Minibinder variants against a bacterial HigA family addiction module antidote protein

Target sequence: MTKPIRPFIPDWVSPPGDTIADLLEERNWTQAQLAERLGYTTKHINQLINGKAPIGDKTAIKLELVLGSTAGFWLNREAQYRAQLAKIKADSAITLCED

Starting binder sequence: SHKPTIKEHYISFAEKMLEYVKENSDEAIKSDFESMSTEDLASYFKMLDGFEFEVDKGVELLDFSKEDKKLIRAGLKKADKILKIAENVLKARQ

In silico complex, binder last:
């Protein structure tokens, strides 16, 4: 019997804010400068970057206009993050039950 | 400790995708997908399709070297092949 080949699945869990942080570093922008460009407070930008505030439709459009890519990219990043986080929580619960 | 950047994740995605298709024939990949439940295979397809979309947009958004862009695009091409194989298996079950 041949062993099943395990399909590759990306296993990183990263909020869309990590992409924002990488862009800020590349562009040499501060969070305060991004906040000004988006019309948000610096506190709100910090919450977005740290995954404490979700990216909704309005924010995704603003990120497209200011940082680039598409609103769809930013919404997809949010959706992927939430799905992976939910899966990690489910796997952790299963592990505890197997004790 | 080192936390990988998004750019490092995209490079790693491409490297792992290229290795996966190097080590496994299309027939072996198809056979593995055929062994999966429809629910699990559909979930796998959605997840990989979403990551491929992210990486495809991100390679143009973030500042990658020409060498890294070439590597990432090669990985995306292999991801497209894998997605097509999975899609065909799912369609055969309808």
């Amino acid at each position: 019997m041949t062993k099943p080949i395990r399909p590759f699945i990306p296993d990183w869990v990263s909020p869309p804010g990590d992409t924002i942080a990488d862009l800020l570093e590349e562009r040499n922008w501060t969070q305060a400068q991004l906040a000004e460009r988006l019309g948000y407070t610096t506190k709100h930008i910090n919450q977005l970057i740290n995954g404490k505030a979700p990216i909704g439709d309005k924010t995704a459009i603003k990120l497209e206009l200011v940082l680039g890519s598409t609103a769809g990219f930013w919404l997809n990043r949010e959706a992927q993050y939430r799905a992976q986080l939910a899966k990690i929580k489910a796997d952790s619960a299963i592990t505890l039950c197997e004790d | 400790s080192h936390k990988p950047t998004i750019k490092e994740h995209y490079i790693s995605f491409a490297e792992k995708m290229l290795e996966y298709v190097k080590e496994n024939s299309d027939e072996a990949i198809k056979s593995d997908f055929e062994s999966m439940s429809t629910e699990d295979l559909a979930s796998y397809f959605k997840m990989l399709d979403g990551f491929e979309f992210e990486v495809d947009k991100g390679v143009e958004l973030l500042d990658f070297s020409k060498e890294d862009k070439k590597l990432i695009r090669a990985g995306l091409k292999k991801a497209d092949k894998i997605l097509k194989i999975a899609e065909n298996v799912l369609k055969a079950r309808q």

All structures and binding changes described here were predicted computationally, not measured.

1. The first trial made Y10W and K57Q in the starting design, where binder Y10 lay against target W12 and binder K57 against target F73. With these swapped in, the design ended up a weaker predicted binder. It could not be placed reliably on the target, so the contacts offered no explanation. The starting design remained the current lead.

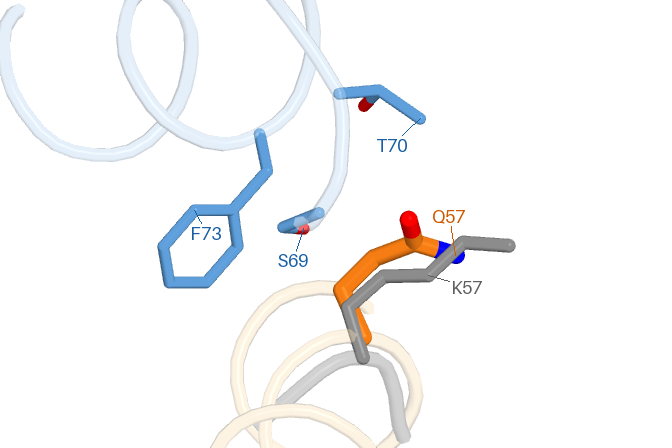
Binder substitution K57Q, with the old side chain in gray, the new one in orange, and target S69, T70 and F73 in blue. Here and below, any dashes link polar atoms that lie close in one sampled model; a bond that most other predictions lack is treated as absent in the text.

2. H9D replaced a histidine in the binder's first helix that touched target W12. Compared with the current lead, it produced looser predicted binding. The aspartate still reached W12, but a negative charge probably made a poorer neighbour for the indole ring.

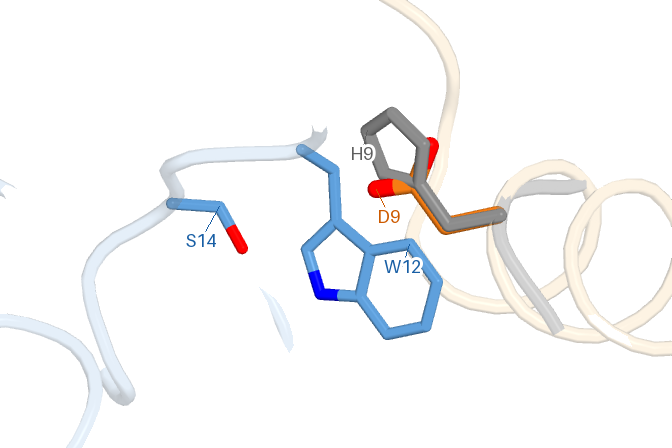
H9D beside target W12 and S14.

3. L48M and F51K changed the binder's third helix, where L48 had no consistent target contact and F51 touched target P10, W12, Q80 and Q84. With both included, the binder was predicted to outbind the current lead, and it took over that role. M48 reached target F8 and P10, while K51 kept P10 and W12 and hydrogen-bonded to the W12 backbone. Either the added packing or the new bond could have helped.

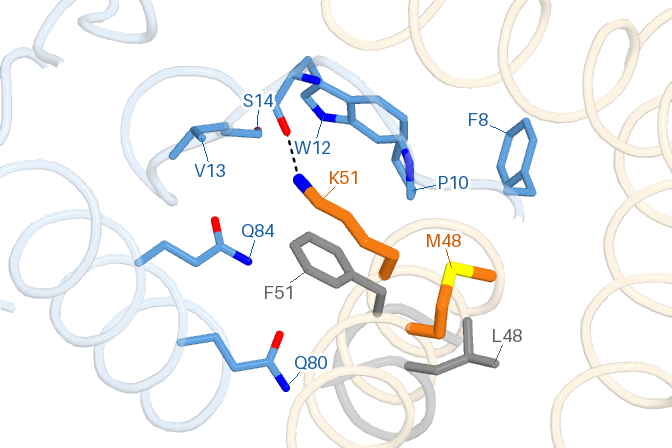
L48M and F51K with target F8, P10, W12, Q80 and Q84.

4. I6Y and F13L altered the first helix, where I6 met target D18 and D22, and F13 covered target F8, P10 and W12. Following these substitutions, the binder was predicted to bind more weakly. Y6 added contacts, including a hydrogen bond to target R77, but binder L13, K51 and V55 all lost touch with target W12. That loss may have outweighed the gains.

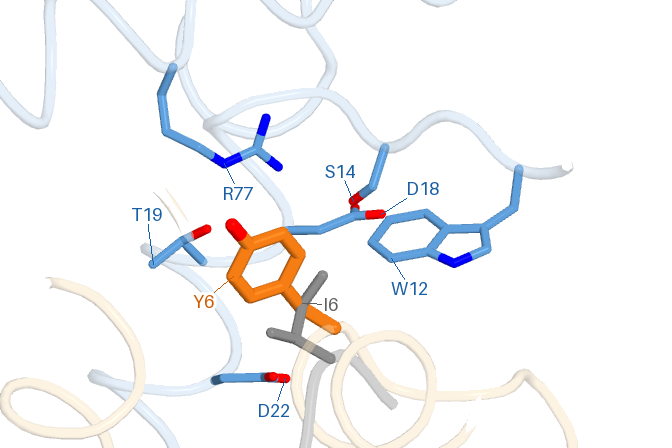
I6Y among target W12, D18, T19, D22 and R77.

5. I6F came with H9F, replacing the isoleucine next to target D18 and D22 and the histidine on target W12. Swapping in the pair left a weaker binder in the prediction. F9 stayed on W12 and F6 reached target W12, S14 and R77, while binder L62 lost target D22. A rigid ring at position 6 may have fitted poorly, though neither substitution was tested alone.

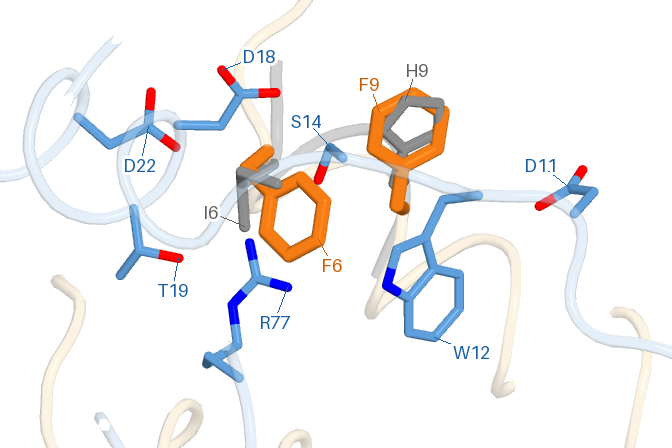
I6F and H9F near target W12, S14, D18 and R77.

6. L61Y replaced a third-helix leucine nestled among target L23, G68, S69, F73 and W74. Relative to the current lead, it gave far looser modelled binding. The tyrosine kept those neighbours and hydrogen-bonded to the backbone of target L67, but binder F53 lost target F73 and binder L62 lost target D22. The pocket was probably too tight to take the larger, more polar side chain without disturbing nearby packing.

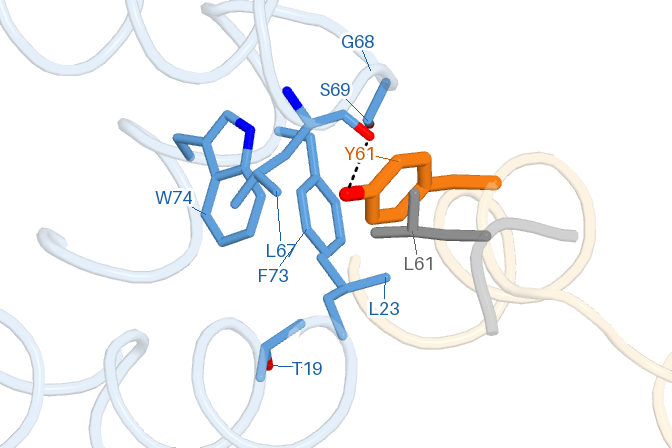
L61Y among target L23, L67, G68, S69, F73 and W74.

7. This trial combined L61Y with Y44F. Binder Y44, also in the third helix, rested on target P7 and F8 and hydrogen-bonded to the F8 backbone. With both present, the binder was expected to fall far short of the current lead. No dependable binding arrangement emerged. L61Y had been damaging alone, so the cost of removing the Y44 hydroxyl remained unknown.

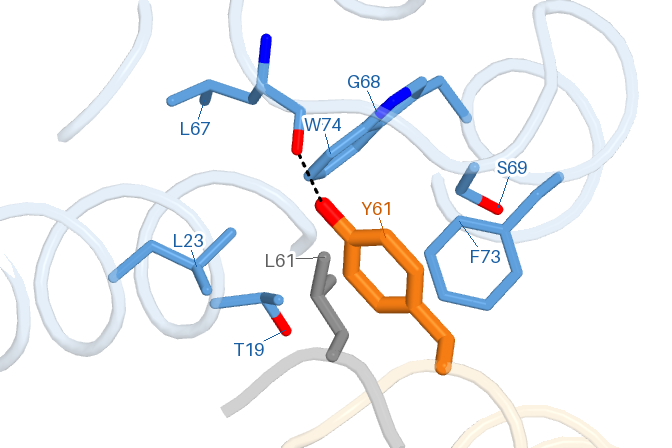
L61Y with target T19, L23, F73 and W74.

8. M17W changed a first-helix residue touching target F8, and F53Y a third-helix residue touching target F73 and N76. After these substitutions, predicted binding was weaker. W17 held on to F8, but Y53 kept only N76. Binder Y10 also left target W12, and binder K51 lost its hydrogen bond there, suggesting that added bulk shifted the interface despite some new contacts.

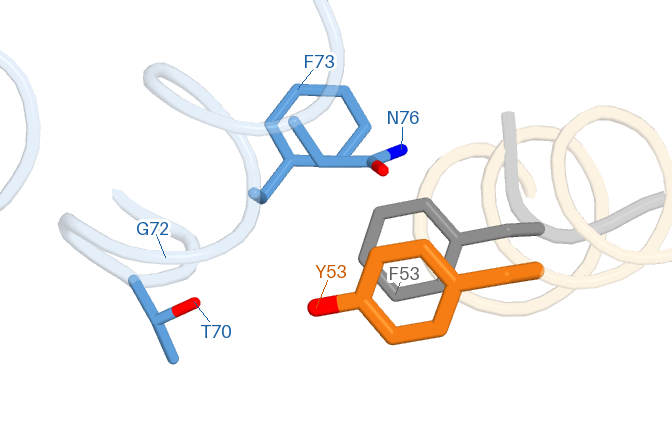
F53Y beside target G72, F73 and N76.

9. K3E and V55G replaced a loop lysine that formed a salt bridge with target D18 and a third-helix valine that touched target W12. Swapping them in made a far weaker predicted binder. Its position on the target was uncertain. Glutamate may have repelled D18, and glycine may have removed packing or loosened the helix.

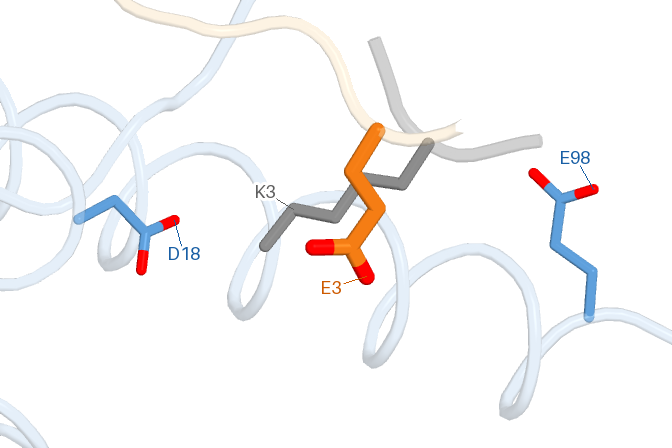
K3E with target D18 and E98.

10. D32L replaced a second-helix aspartate lying against target I5 and R6. Compared with the current lead, it produced tighter predicted binding and was carried forward. The leucine extended to target P7, which binder F33 no longer touched, and binder Y20 gained a hydrogen bond to the backbone of target R6. A nonpolar side chain probably suited the isoleucine and proline better than a carboxylate did.

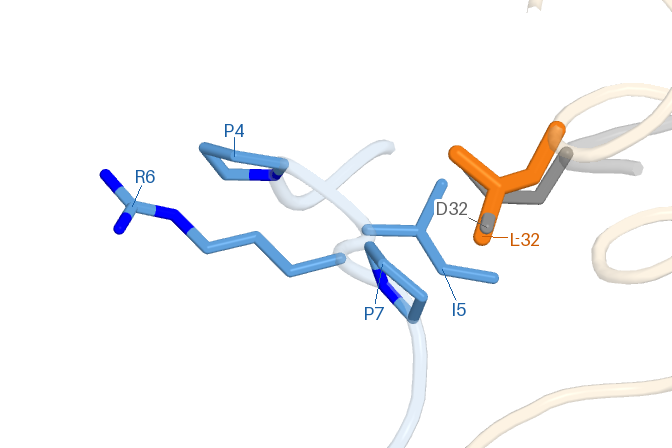
D32L alongside target P4, I5, R6 and P7.

11. L32M exchanged that leucine, which sat on target I5, R6 and P7. With methionine included, the binder was predicted to track the current lead closely, and leucine stayed. M32 touched the same residues, suggesting that nonpolar character mattered more than exact shape.

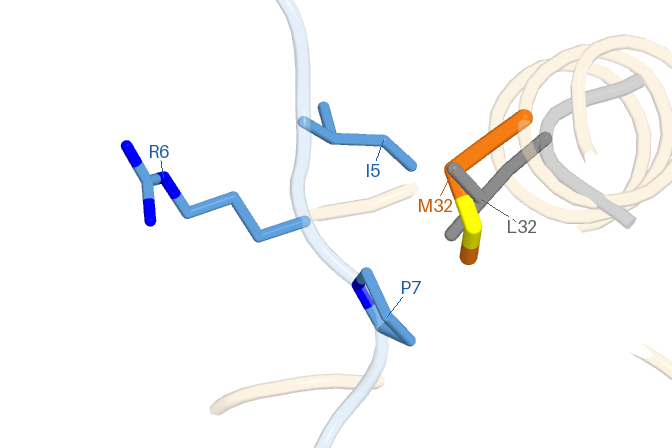
L32M next to target I5, R6 and P7.

12. L32Y varied the same position, while D63N changed a binder loop residue that touched target E26 and made a backbone hydrogen bond with it. Following both, the binder was predicted to bind about as strongly as before, and neither was kept. Contacts at both sites were unchanged. Position 32 apparently had room for a ring, and a backbone bond would not need the charge at 63.

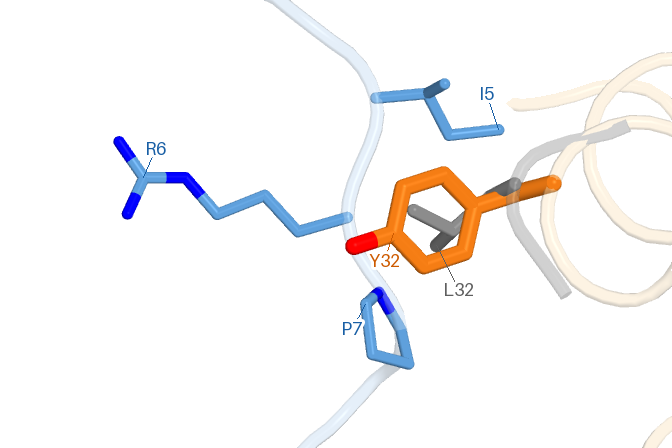
L32Y next to target I5, R6 and P7.

13. Y20F was paired with I29P. First-helix Y20 lay on target P7 and F8 and hydrogen-bonded to the R6 backbone, while second-helix I29 only grazed target I5. With these swapped in, the design ended up a far weaker predicted binder. The complex could not be modelled with confidence. Losing the hydroxyl, disrupting the helix with proline, or both could have been responsible.

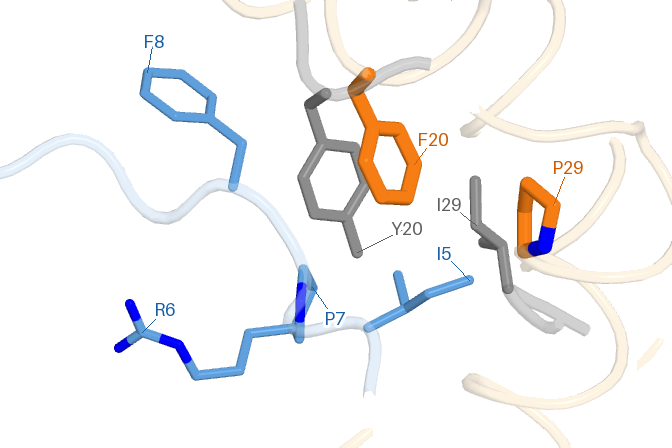
Y20F and I29P near target I5, R6, P7 and F8.

14. Y20H alone replaced the tyrosine spanning target R6, P7 and F8. Against the current lead, it gave looser computed binding. The histidine retained only F8, probably because it was too short to reach the R6 backbone or cover P7.

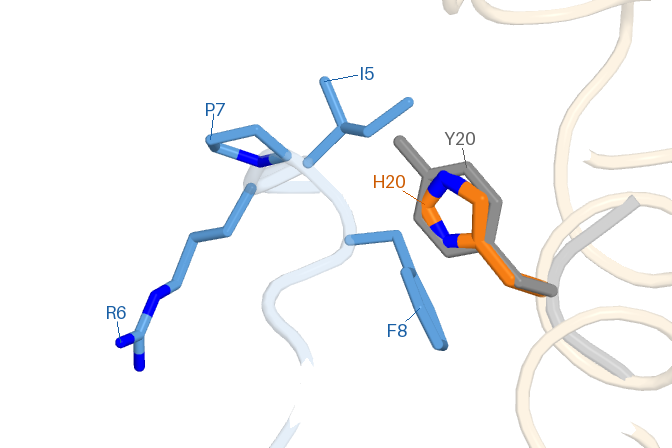
Y20H with target R6, P7 and F8.

15. K51S replaced the lysine that lay along target P10 and W12 and bonded to the W12 backbone. With serine there, the binder was predicted to underperform the current lead. S51 merely brushed target P10 and Q80, suggesting that both the packing and the hydrogen bond depended on a long side chain.

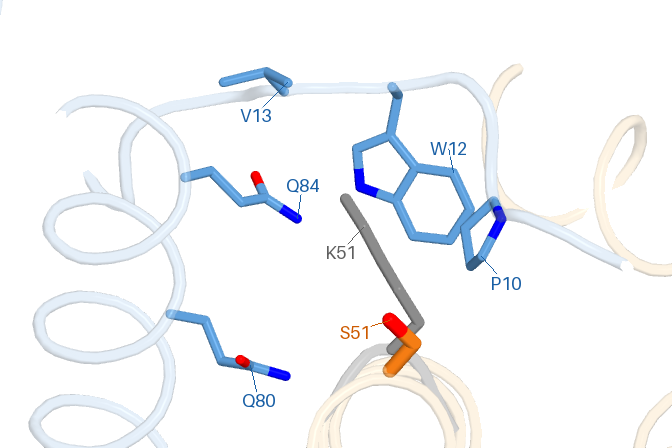
K51S near target P10, W12 and Q80.

16. M48L restored the original leucine where methionine touched target F8 and P10, and K57F replaced the lysine on target F73. Following the pair, modelled binding was weaker. F57 still met F73, but L48 scarcely reached F8 and P10. Thinner packing at 48 was a plausible cause, although K57F may have contributed.

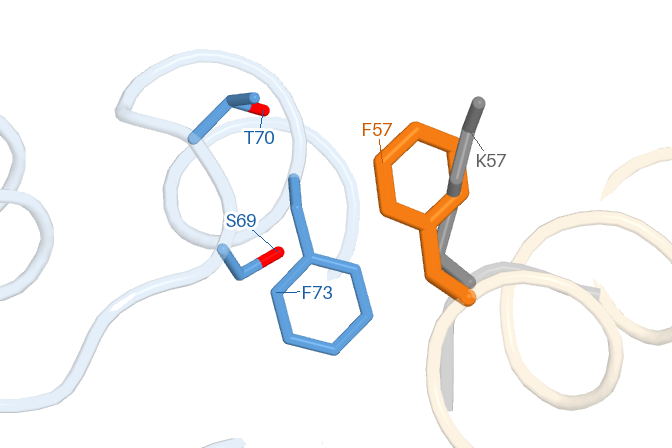
K57F beside target S69, T70 and F73.

17. K3R and I6M changed the lysine paired with target D18 and the isoleucine against target D18 and D22. Swapping them in yielded a far stronger predicted binder, which became the current lead. R3 formed salt bridges with both aspartates and hydrogen-bonded to the D18 backbone, while M6 settled against target S14, D18 and T19. Binder K7 lost its salt bridge with target E26. Arginine's broad charged group and methionine's flexibility may both have suited this acidic patch, but their shares were not separated.

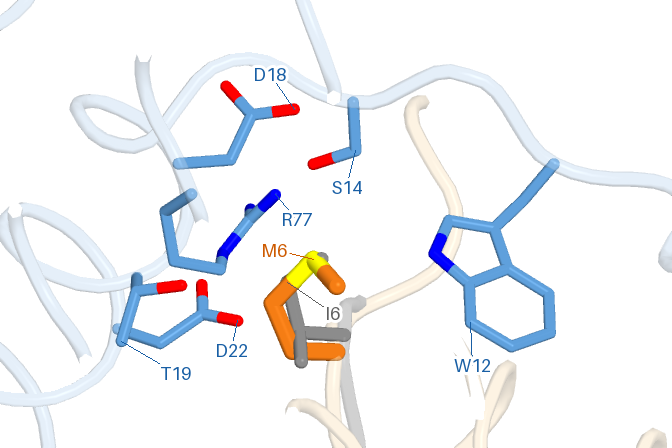
I6M among target S14, D18, T19 and D22.

18. R3F replaced the arginine bridging target D18 and D22. Compared with the current lead, it produced looser predicted binding. The phenylalanine made no lasting target contact, consistent with this site favoring a positive charge.

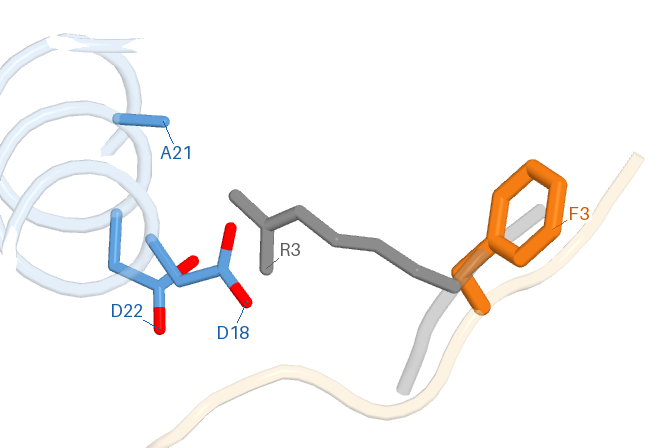
R3F with target D18, A21 and D22.

The best design overall came from trial 17. It carried K3R, I6M, D32L, L48M and F51K, and was predicted to bind far more strongly than the start, with a confidently modelled interface.

Final binder sequence: SHRPTMKEHYISFAEKMLEYVKENSDEAIKSLFESMSTEDLASYFKMMDGKEFEVDKGVELLDFSKEDKKLIRAGLKKADKILKIAENVLKARQ

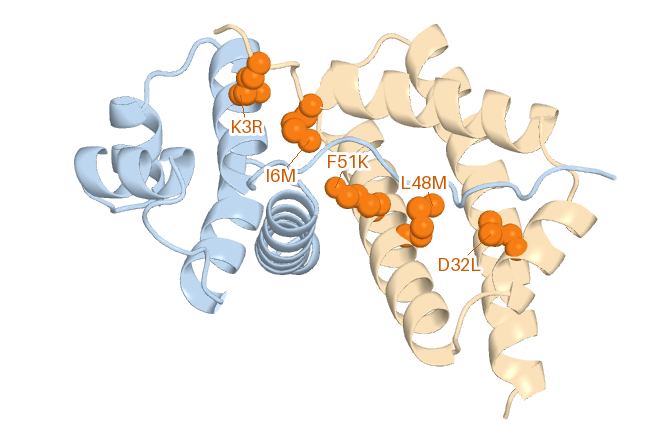
The final complex, with the target in pale blue, the binder in pale orange and side chains that differ from the start as orange spheres.

At target D18 and D22, the predictions favored arginine at binder position 3 together with flexible methionine at 6. Along target I5 to W12, they favored a hydrophobic residue at binder position 32 (leucine, methionine and tyrosine fared alike), tyrosine at 20, and methionine at 48 paired with lysine at 51. Binder Y20, Y44 and K51 each combined packing with a hydrogen bond to this loop's backbone, while binder H9, Y10, F13 and V55 surrounded target W12. In the pocket lined by target L23, F73 and W74, leucine at binder position 61 was strongly preferred to tyrosine.

The predictions also disfavored phenylalanine at binder position 3, aspartate at 9, histidine at 20 and serine at 51. Glutamate at 3, aromatic rings at 6, and proline or glycine within helices looked best avoided too, although each was tried only alongside another substitution.